# Shaping an antibody against a bacterial dehydratase

An arginine on a loop of the target offers an antibody plenty to work with: a positive tip for a salt bridge, hydrogen-bond donors and a long stem to lie against. It belongs to a 3-hydroxyacyl-ACP dehydratase from Actinomycetes, possibly just one domain of the protein. All structures here were modeled, and every effect on binding is a prediction drawn from them.

Target sequence: MTPRCAPLADLVELVEADDSSAVSTAKVDPGDPVFTGHFPGFPVLPGVYVVELVGQTVRAALGEGRRPELAAMDRCRFLSPVAPGDELRIEAKFSWAGPELRCTAKINTGRGPAADLRLRYRFEENR

Starting antibody Fv: VH: QVQLVESGPEMRKPGESLKISCKTSGYNFPMSRIAWVRQLPGKGLQWMGIIDPVGPDIRYHPSVQGHVTMSTDSSLTTAYLQWSSLKASDTGIYYCARVRNRVTYGDAMDSWGQGTLVTVSS VL: DIQLTQSPDSLAVSLGERATINCKSSQSLYDSKYKKNYLAWYQHKSGQPPKLLFFWASTRASGVSDRFSGSGSGTDFTLTIDNLQAEDVALYYCQHTLDYPWNFGQGTKLEIK

Predicted starting complex, target first:
Amino acid sequence: MTPRCAPLADLVELVEADDSSAVSTAKVDPGDPVFTGHFPGFPVLPGVYVVELVGQTVRAALGEGRRPELAAMDRCRFLSPVAPGDELRIEAKFSWAGPELRCTAKINTGRGPAADLRLRYRFEENR
Amino acid sequence: QVQLVESGPEMRKPGESLKISCKTSGYNFPMSRIAWVRQLPGKGLQWMGIIDPVGPDIRYHPSVQGHVTMSTDSSLTTAYLQWSSLKASDTGIYYCARVRNRVTYGDAMDSWGQGTLVTVSS
Amino acid sequence: DIQLTQSPDSLAVSLGERATINCKSSQSLYDSKYKKNYLAWYQHKSGQPPKLLFFWASTRASGVSDRFSGSGSGTDFTLTIDNLQAEDVALYYCQHTLDYPWNFGQGTKLEIK
């Protein structure tokens, strides 16, 4: 079942990547329906969406056939709000511990640091 | 320095089993997929398939599907190619290769094993 | 399945001259999402493993002489070797990685005339 058809599925654009790092950008659509509920009169992007954008960056960098699933959020620091129309720059670094991918990500906007995340991904068996 | 070191030459009779290995070093094993490429006598290179050591995505060329099995052992940083029942037509040289990231390197095979000669004859 | 046809099957070129090898694909190798042609070139010398020369049709792999160049897009691709040297005697293969199976071309044998 695909209960959410992908408002976030293709939001990131991969700027560069290598075996241990990736940089992507994402433009926050001012018309995204998330802003009507979060929050009237003070629209901000939920922190969970920033985590999702990092996941999209990881998936884009790993390429087709690899399906990372978030296993843990070891550190999530949300340093400033992300507003409608902001452009995020996502800088991710990867390291492997066995089959687990560890990712540190720094997220910036035009106003400076927005988030600093430490995430771990695991991969499901092919189904 | 990235290295792929394959197991040594093998001689077998038709119907016998065989497992050859490709030991990797010099990079993080789960980072890259491994491809197998063969060259049969008088023929060019043939891509046989690819295995992802993480979340075991495996693809075989249709001409070898059901005839060979690919596997990996992450603790040994090793990829394997095996047959349960060899045919004389399997005689050839078998290469393993590291497959670079599709998005950044177009799935290029930039590092290769030295090749394993497999001879299958009555 | 995508098939690759190389031409010529063999060629002989004098030292110091230019060798040209063509690869034609049965389908376009251009991926519009990544804006790249998924075509690679390999050199295969007797007694050695294959060596990557180019990926994305025209991106030079590490350690490959600037006498080599790769070009083309869509269905037509070319490998060019300028100032041919004796060490360039080998079989040359194109390969695509757009969709499985990742077929090679049949190979082109390059010899010194």
């Amino acid at each position: 079942m695909t209960p959410r058809c992908a408002p976030l599925a293709d939001l990131v654009e991969l700027v560069e990547a290598d075996d241990s790092s990736a940089v992507s950008t994402a433009k926050v659509d001012p018309g995204d329906p998330v802003f009507t509920g979060h929050f009237p009169g003070f629209p901000v992007l939920p922190g969970v969406y920033v985590v999702e954008l990092v996941g999209q960056t990881v998936r884009a960098a790993l390429g087709e056939g690899r399906r990372p699933e978030l296993a843990a959020m070891d550190r999530c620091r949300f340093l400033s709000p992300v507003a409608p129309g902001d452009e995020l720059r996502i800088e991710a670094k990867f390291s492997w511990a066995g089959p687990e991918l560890r990712c540190t990500a720094k997220i910036n906007t035009g106003r400076g640091p927005a988030a600093d995340l430490r995430l771990r991904y695991r991969f499901e068996e092919n189904r | 320095q990235v290295q792929l070191v394959e197991s040594g030459p093998e001689m077998r009779k038709p119907g016998e089993s065989l497992k050859i290995s490709c030991k990797t070093s010099g990079y993080n094993f789960p980072m890259s997929r491994i491809a197998w490429v063969r060259q049969l006598p008088g023929k060019g290179l043939q891509w046989m398939g690819i295995i992802d050591p993480v979340g075991p995505d495996i693809r075989y060329h249709p001409s070898v599907q059901g005839h060979v099995t690919m596997s990996t052992d992450s603790s040994l940083t090793t990829a394997y190619l095996q047959w349960s029942s060899l045919k004389a037509s399997d005689t050839g040289i078998y290469y393993c290769a590291r497959v670079r990231n599709r998005v950044t390197y177009g799935d290029a095979m930039d590092s290769w094993g030295q090749g394993t000669l497999v001879t299958v004859s009555s | 399945d995508i098939q690759l046809t190389q031409s010529p099957d063999s060629l002989a070129v004098s030292l110091g001259e230019r060798a040209t090898i063509n690869c034609k694909s049965s389908q376009s190798l251009y991926d519009s999402k990544y804006k790249k042609n998924y075509l690679a070139w390999y050199q295969h010398k007797s007694g050695q493993p294959p060596k990557l020369l180019f990926f994305w049709a025209s991106t030079r792999a590490s350690g490959v002489s600037d006498r080599f160049s790769g070009s083309g897009s869509g269905t037509d691709f070319t490998l060019t070797i300028d100032n041919l040297q004796a060490e360039d005697v080998a079989l040359y293969y194109c390969q695509h990685t757009l969709d499985y199976p990742w077929n090679f071309g049949q190979g082109t044998k390059l010899e010194i005339k």

Numbering runs sequentially along each chain. At the start, heavy-chain Asp52 formed a salt bridge with that arginine, target Arg66, while the backbones of heavy-chain Pro30 and Met31 hydrogen-bonded to it. Both joined heavy-chain Val54 against target Trp96. In CDR-H3, heavy-chain Arg100 paired with target Asp19.

Each variant was built on the working design, the best so far, and compared with it.

## 1. Heavy-chain S32A and G55P

S32A with G55P was likely a major setback. Heavy-chain Ser32 in CDR-H1 had only grazed target Arg66, and Gly55 in CDR-H2 had brushed target Glu124 and Asn126. Afterward, no reliable complex could be modeled. Proline restricts the backbone and may have distorted CDR-H2, though the lost serine hydroxyl could also have mattered. Neither mutation was kept.

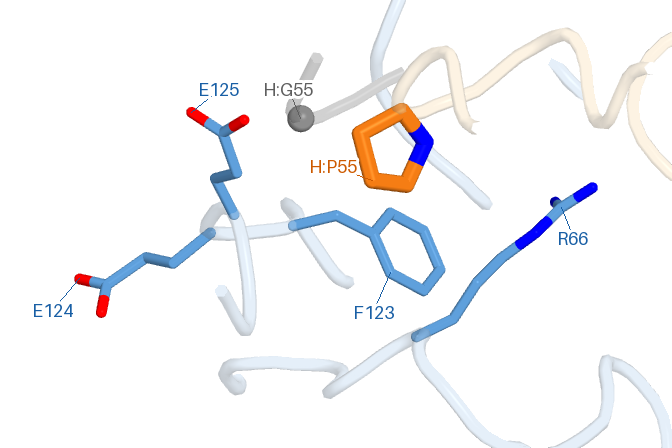
Heavy-chain G55P near target Arg66, Glu124 and Glu125, with the old side chain gray, the new one orange and target residues blue. These views use one predicted model apiece and draw its polar contacts as dashes; some don't hold up in repeat predictions, and the text doesn't count them.

## 2. Heavy-chain G55R

G55R was predicted to make the antibody bind far worse, and was dropped. Glycine's light touch on target Glu124 and Asn126 gave way to an uncertain pose. An arginine might seem a good partner for the glutamate, but it probably brought too much bulk, along with a positive charge close to target Arg66.

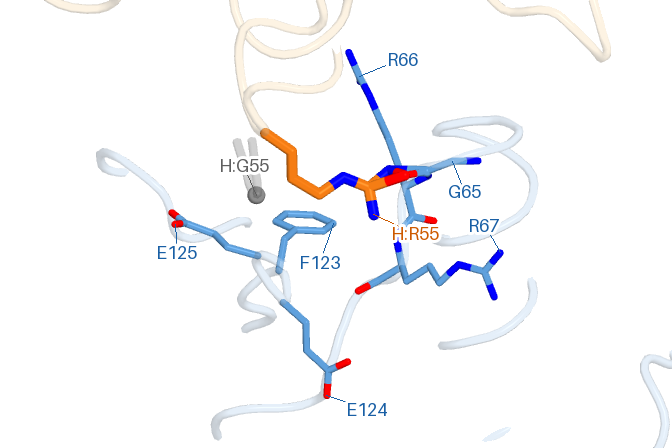
Heavy-chain G55R beside target Arg66, Arg67, Glu124 and Glu125.

## 3. Heavy-chain M31V and D52A

With M31V and D52A, the modeled complex seemed much more loosely bound. Heavy-chain Met31 had rested on target Asp19 and Trp96, and Asp52 had supplied the salt bridge to target Arg66. Valine has less reach and alanine has no charge, so either could explain why no convincing pose remained. Both original residues stayed.

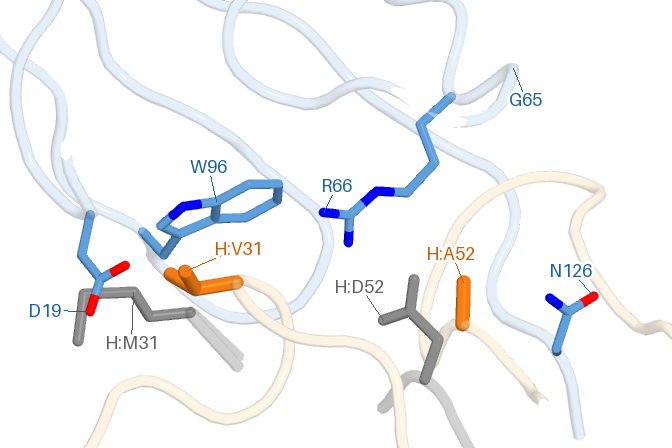
Heavy-chain M31V and D52A with target Asp19, Arg66 and Trp96.

## 4. Heavy-chain V54I and Y105H

V54I with Y105H did not appreciably alter predicted binding. Heavy-chain Ile54 kept valine's contacts with target Trp96 and Phe123 and also reached Arg66, so this aromatic patch apparently had room for an extra carbon. In CDR-H3, heavy-chain His105 lost the tyrosine's faint contact with target Asp19. The working design stayed as it was.

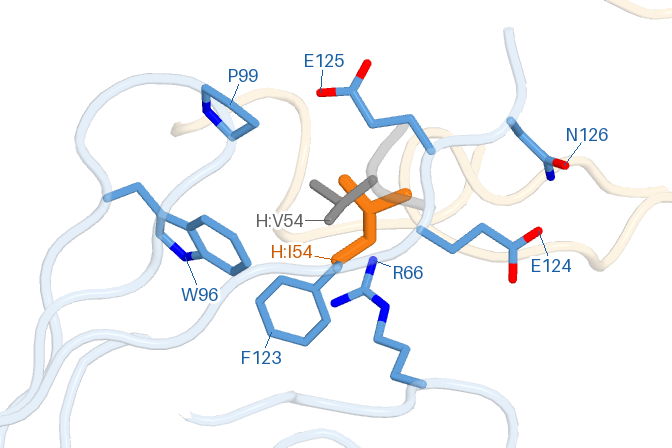
Heavy-chain V54I among target Arg66, Trp96 and Phe123.

## 5. Heavy-chain D57L and V103E

D57L with V103E came out worse than the working design in the prediction. Both positions had been at the fringe of the interface. Now the backbone of heavy-chain Leu57 hydrogen-bonded to target Asn126, while heavy-chain Glu103 lay against target Gly63 and bonded to the backbone of Glu64. Further contacts appeared elsewhere.

However, the new glutamate sat close to the negative charge of target Glu64. That repulsion may have outweighed the gains, though the leucine could share responsibility. The pair was discarded.

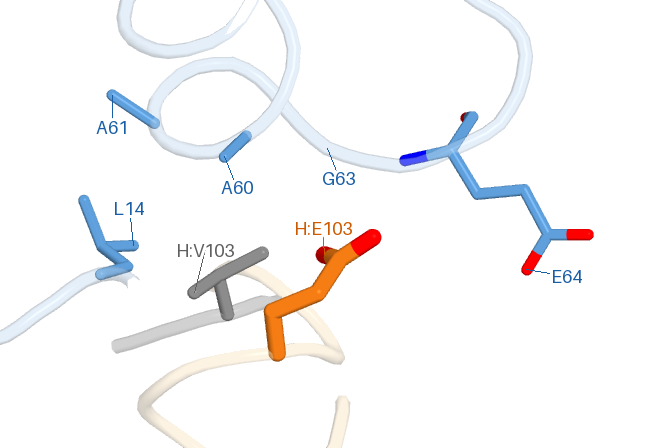
Heavy-chain V103E near target Gly63 and Glu64.

## 6. Heavy-chain P30E

P30E left the predicted hold on the target far looser and was not kept. Heavy-chain Pro30 had leaned on target Trp96, with its backbone bonded to Arg66. With glutamate, the antibody found no dependable placement. A carboxylate is costly to strip of water, which probably made it a poor neighbor for the tryptophan ring.

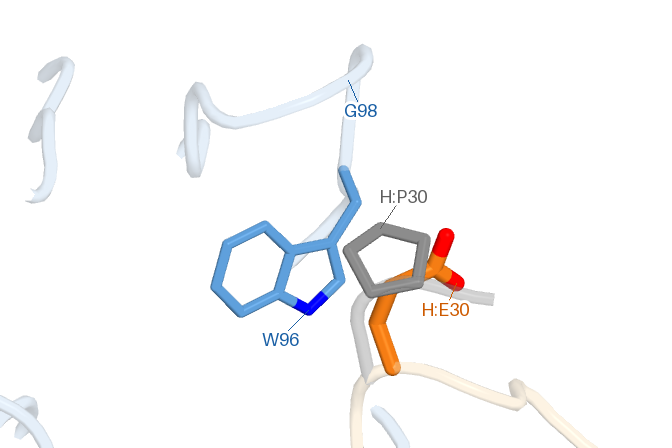
Heavy-chain P30E next to target Trp96 and Gly98.

## 7. Heavy-chain V54A and G55N

V54A with G55N was likely a large step backward. Heavy-chain Val54 had covered target Trp96 and Phe123, with Gly55 skimming Glu124 and Asn126, but the variant had no trustworthy pose. Alanine may have left the aromatic rings uncovered, or asparagine may have crowded the neighboring target loop. Neither was carried forward.

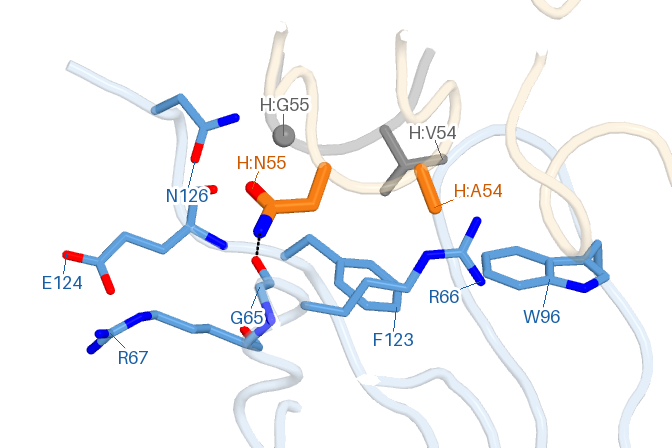
Heavy-chain V54A and G55N with target Arg66, Trp96, Phe123 and Asn126.

## 8. Heavy-chain P56H and Y105L

P56H and Y105L were expected to make the antibody bind much worse. Heavy-chain Pro56 had made only glancing contact with target Asn126, as had Tyr105 with target Asp19, so those contacts do little to explain why the pose became uncertain. The proline may have been bracing CDR-H2. The working design was unchanged.

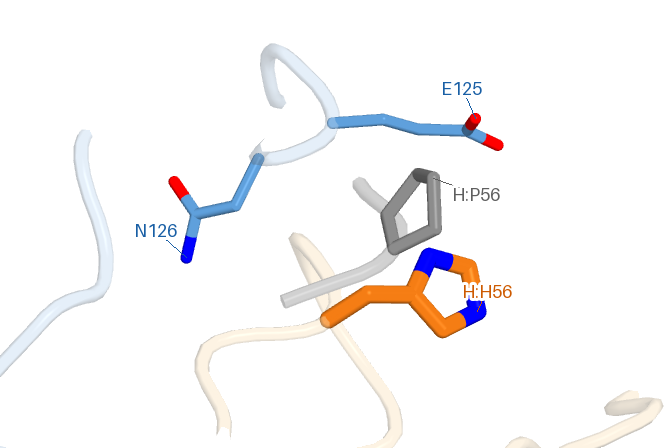
Heavy-chain P56H beside target Glu125 and Asn126.

## 9. Heavy-chain P30E and N101A

With P30E and N101A, the complex seemed far less tightly bound in the model, and no clear pose emerged. Glutamate again replaced the proline on target Trp96, while alanine removed the amide that heavy-chain Asn101 used to bond with the backbone of target Ala61 and Leu62. P30E had been as damaging alone, so this discarded variant revealed little about N101A.

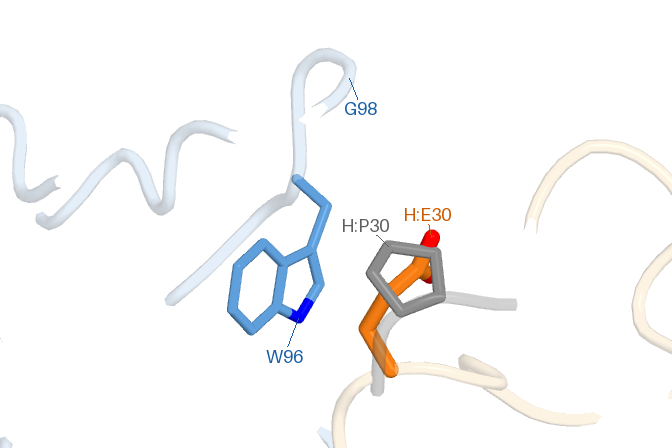
Heavy-chain P30E alongside target Trp96 and Gly98.

## 10. Heavy-chain P30W

P30W boosted predicted binding. Heavy-chain Trp30 preserved the backbone hydrogen bond to target Arg66 and the contact with Trp96, then extended over Gly98 and Pro99. Elsewhere, heavy-chain Val54 settled against target Arg66, and Thr104 against target Asp18.

A broad aromatic ring suits the exposed backbone of a glycine and the ring of a proline. Given the glutamate result, this spot appeared to reward nonpolar coverage. P30W entered the working design.

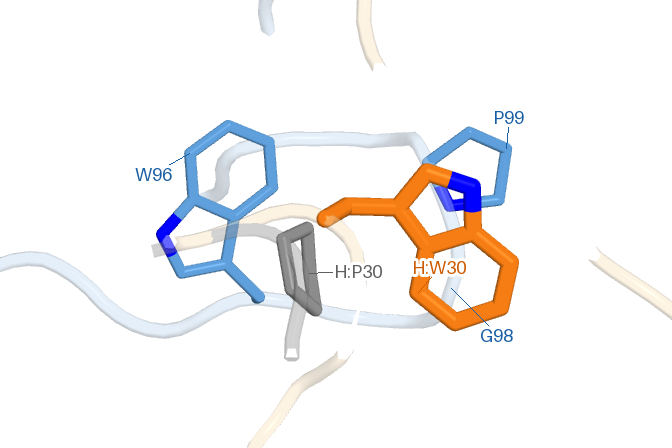
Heavy-chain P30W with target Trp96, Gly98 and Pro99.

## 11. Heavy-chain G55A and I58D

G55A with I58D was computed to bind better than the working design. Heavy-chain Gly55 had been just brushing target Glu125, and Ile58 had no lasting contact. Now both the backbone of heavy-chain Ala55 and the new Asp58 hydrogen-bonded to target Asn126.

Aspartate is a natural acceptor for an asparagine amide, and alanine may have steadied the loop without crowding it. The credit could not be divided, and both mutations were carried forward.

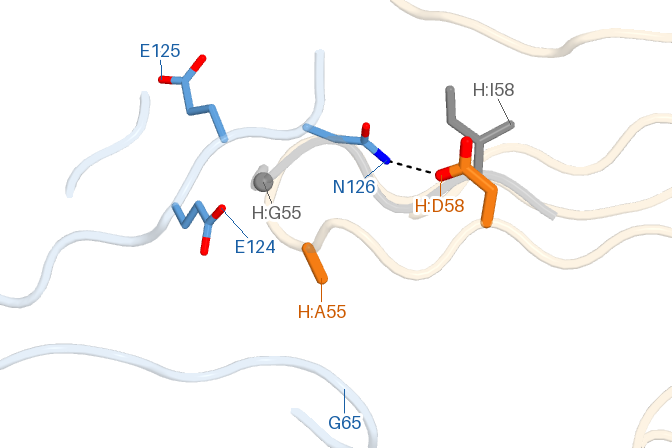
Heavy-chain G55A and I58D near target Glu125 and Asn126.

## 12. Heavy-chain A55K and T104V

A55K with T104V left the modeled grip much weaker. Heavy-chain Ala55 had been bonded to target Asn126, and Thr104 had rested on target Ala17 and Asp18. The variant could not be placed with confidence. Lysine echoed the earlier trouble with larger residues at heavy-chain position 55, although valine also removed a hydroxyl beside an acidic residue. Both were dropped.

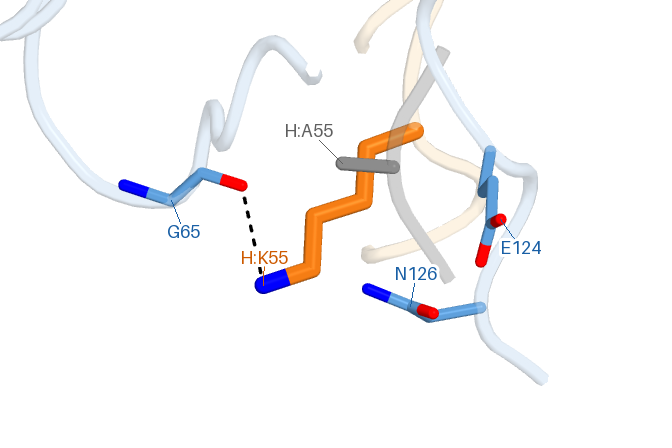
Heavy-chain A55K near target Gly65, Glu124 and Asn126.

## 13. Heavy-chain T104S and D107G

T104S with D107G was likely an improvement. Heavy-chain Ser104 retained threonine's contacts with target Ala17 and Asp18, while position 107 had no steady target contact before or after. The gains appeared elsewhere: heavy-chain Arg33 met target Glu64, and heavy-chain Asp52 and Ala55 pressed against target Arg66.

The effect was probably indirect, perhaps from a more adaptable CDR-H3 or less negative charge near an acidic surface. Both mutations joined the working design.

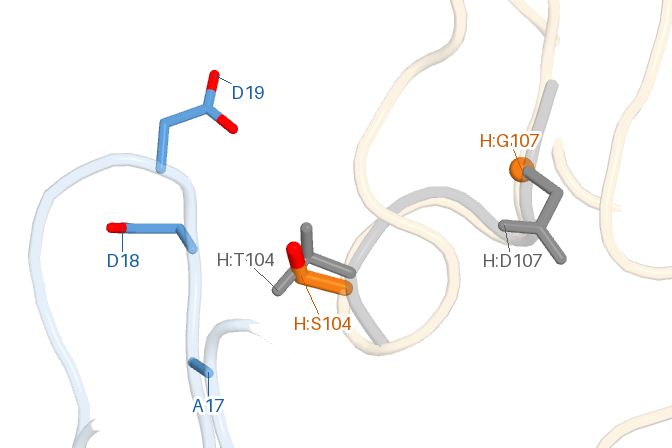
Heavy-chain T104S and D107G with target Ala17, Asp18 and Asp19.

## 14. Heavy-chain P56V and Y105R

P56V and Y105R made the antibody a far poorer binder in the prediction. Heavy-chain Tyr105 had by now settled on target Asp18 and Asp19, but the arginine formed a salt bridge with target Glu64 instead. Heavy-chain Val56 touched target Arg127, where proline had skimmed Glu124 and Asn126.

The whole pose shifted, breaking hydrogen bonds from heavy-chain Asn28 to target Gly98 and from heavy-chain Pro53 to target Asn126. The new contacts apparently could not compensate, and neither mutation was kept.

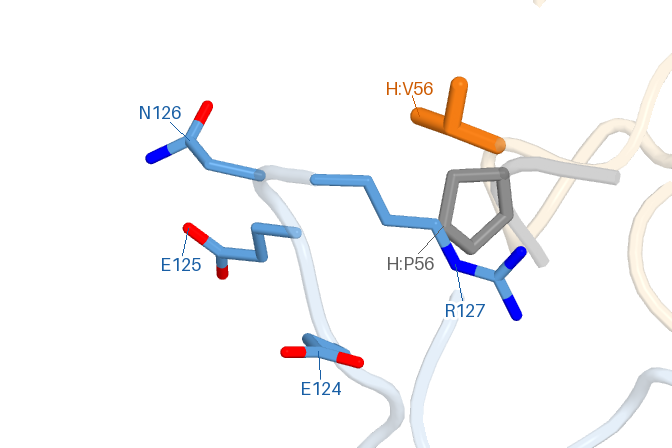
Heavy-chain P56V beside target Glu124, Asn126 and Arg127.

## 15. Light-chain Y100N

With Y100N, the modeled complex seemed about as tightly bound as before. Light-chain Tyr100 in CDR-L3 had hydrogen-bonded to target Glu64, and the shorter asparagine made no steady contact. Heavy-chain Arg102 also lost its salt bridge to that glutamate, but heavy-chain Arg59 gained one, which may have evened things out. The tyrosine stayed.

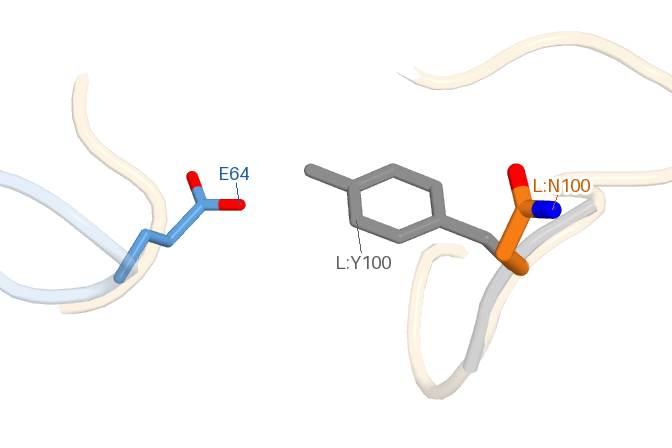
Light-chain Y100N and target Glu64.

## 16. Heavy-chain W30P and V54I

W30P with V54I left the predicted hold far looser. Heavy-chain Pro30 still met target Arg66 and Trp96 but no longer covered Gly98 and Pro99, while Ile54 kept the same partners as valine. The pose moved, and heavy-chain Asn28 and Pro53 again lost their hydrogen bonds. Since V54I had looked harmless in variant 4, removing the tryptophan was the likelier cause. The pair was discarded.

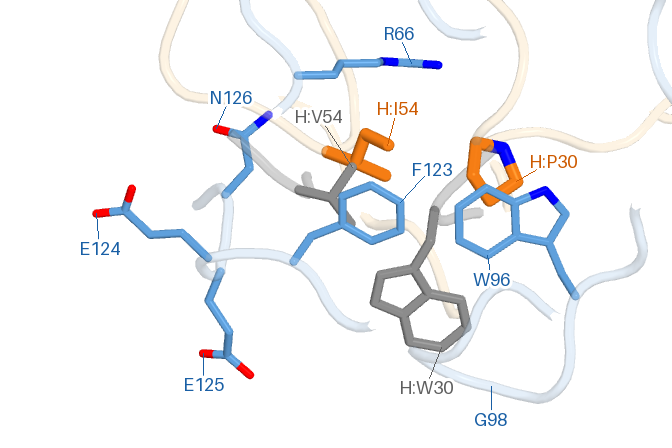
Heavy-chain W30P and V54I with target Arg66, Trp96, Gly98 and Phe123.

## What this target wants

The best design was variant 13, carrying heavy-chain P30W, G55A, I58D, T104S and D107G. It had a confidently modeled interface and was predicted to bind far better than the starting antibody.

Final design: VH: QVQLVESGPEMRKPGESLKISCKTSGYNFWMSRIAWVRQLPGKGLQWMGIIDPVAPDDRYHPSVQGHVTMSTDSSLTTAYLQWSSLKASDTGIYYCARVRNRVSYGGAMDSWGQGTLVTVSS VL: DIQLTQSPDSLAVSLGERATINCKSSQSLYDSKYKKNYLAWYQHKSGQPPKLLFFWASTRASGVSDRFSGSGSGTDFTLTIDNLQAEDVALYYCQHTLDYPWNFGQGTKLEIK

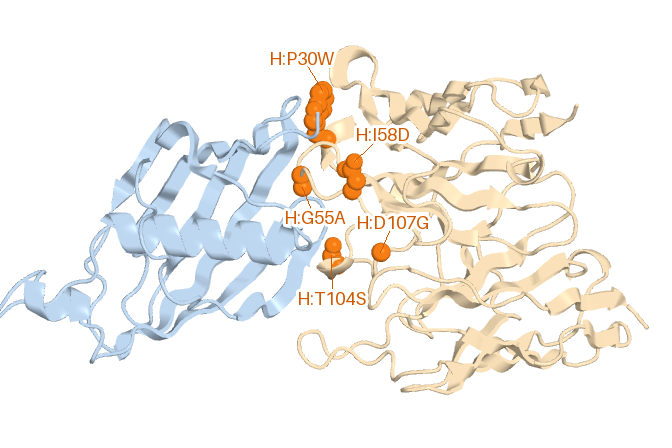
The final complex, with the target pale blue, the antibody pale orange and the side chains that differ from the start as orange spheres.

The predictions favor an interface centered on target Arg66 and Trp96. Heavy-chain Asp52 supplies the countercharge, Met31 and Val54 provide nonpolar cover, and a large aromatic at position 30 extends it over target Gly98 and Pro99. Target Asn126 is well served by the CDR-H2 backbone, with a small residue at heavy-chain position 55 and an acceptor at 58.

Around that core, the models favor positive partners for the target's acids: heavy-chain Arg100 for target Asp19 and heavy-chain Arg102 for target Glu64. Heavy-chain Asn101 bonds to the target's helical backbone, and a small polar residue at 104, paired with glycine at 107, suits CDR-H3. Light-chain Tyr100 appears replaceable.

They argue against glutamate at heavy-chain position 30 and anything larger than alanine at 55. More tentatively, because the mutations came in pairs, they disfavor replacing heavy-chain Pro56, trimming Met31, Asp52 or Val54, and placing an acid beside target Glu64. A new salt bridge is unlikely to pay if it comes with a shift that breaks the existing hydrogen bonds.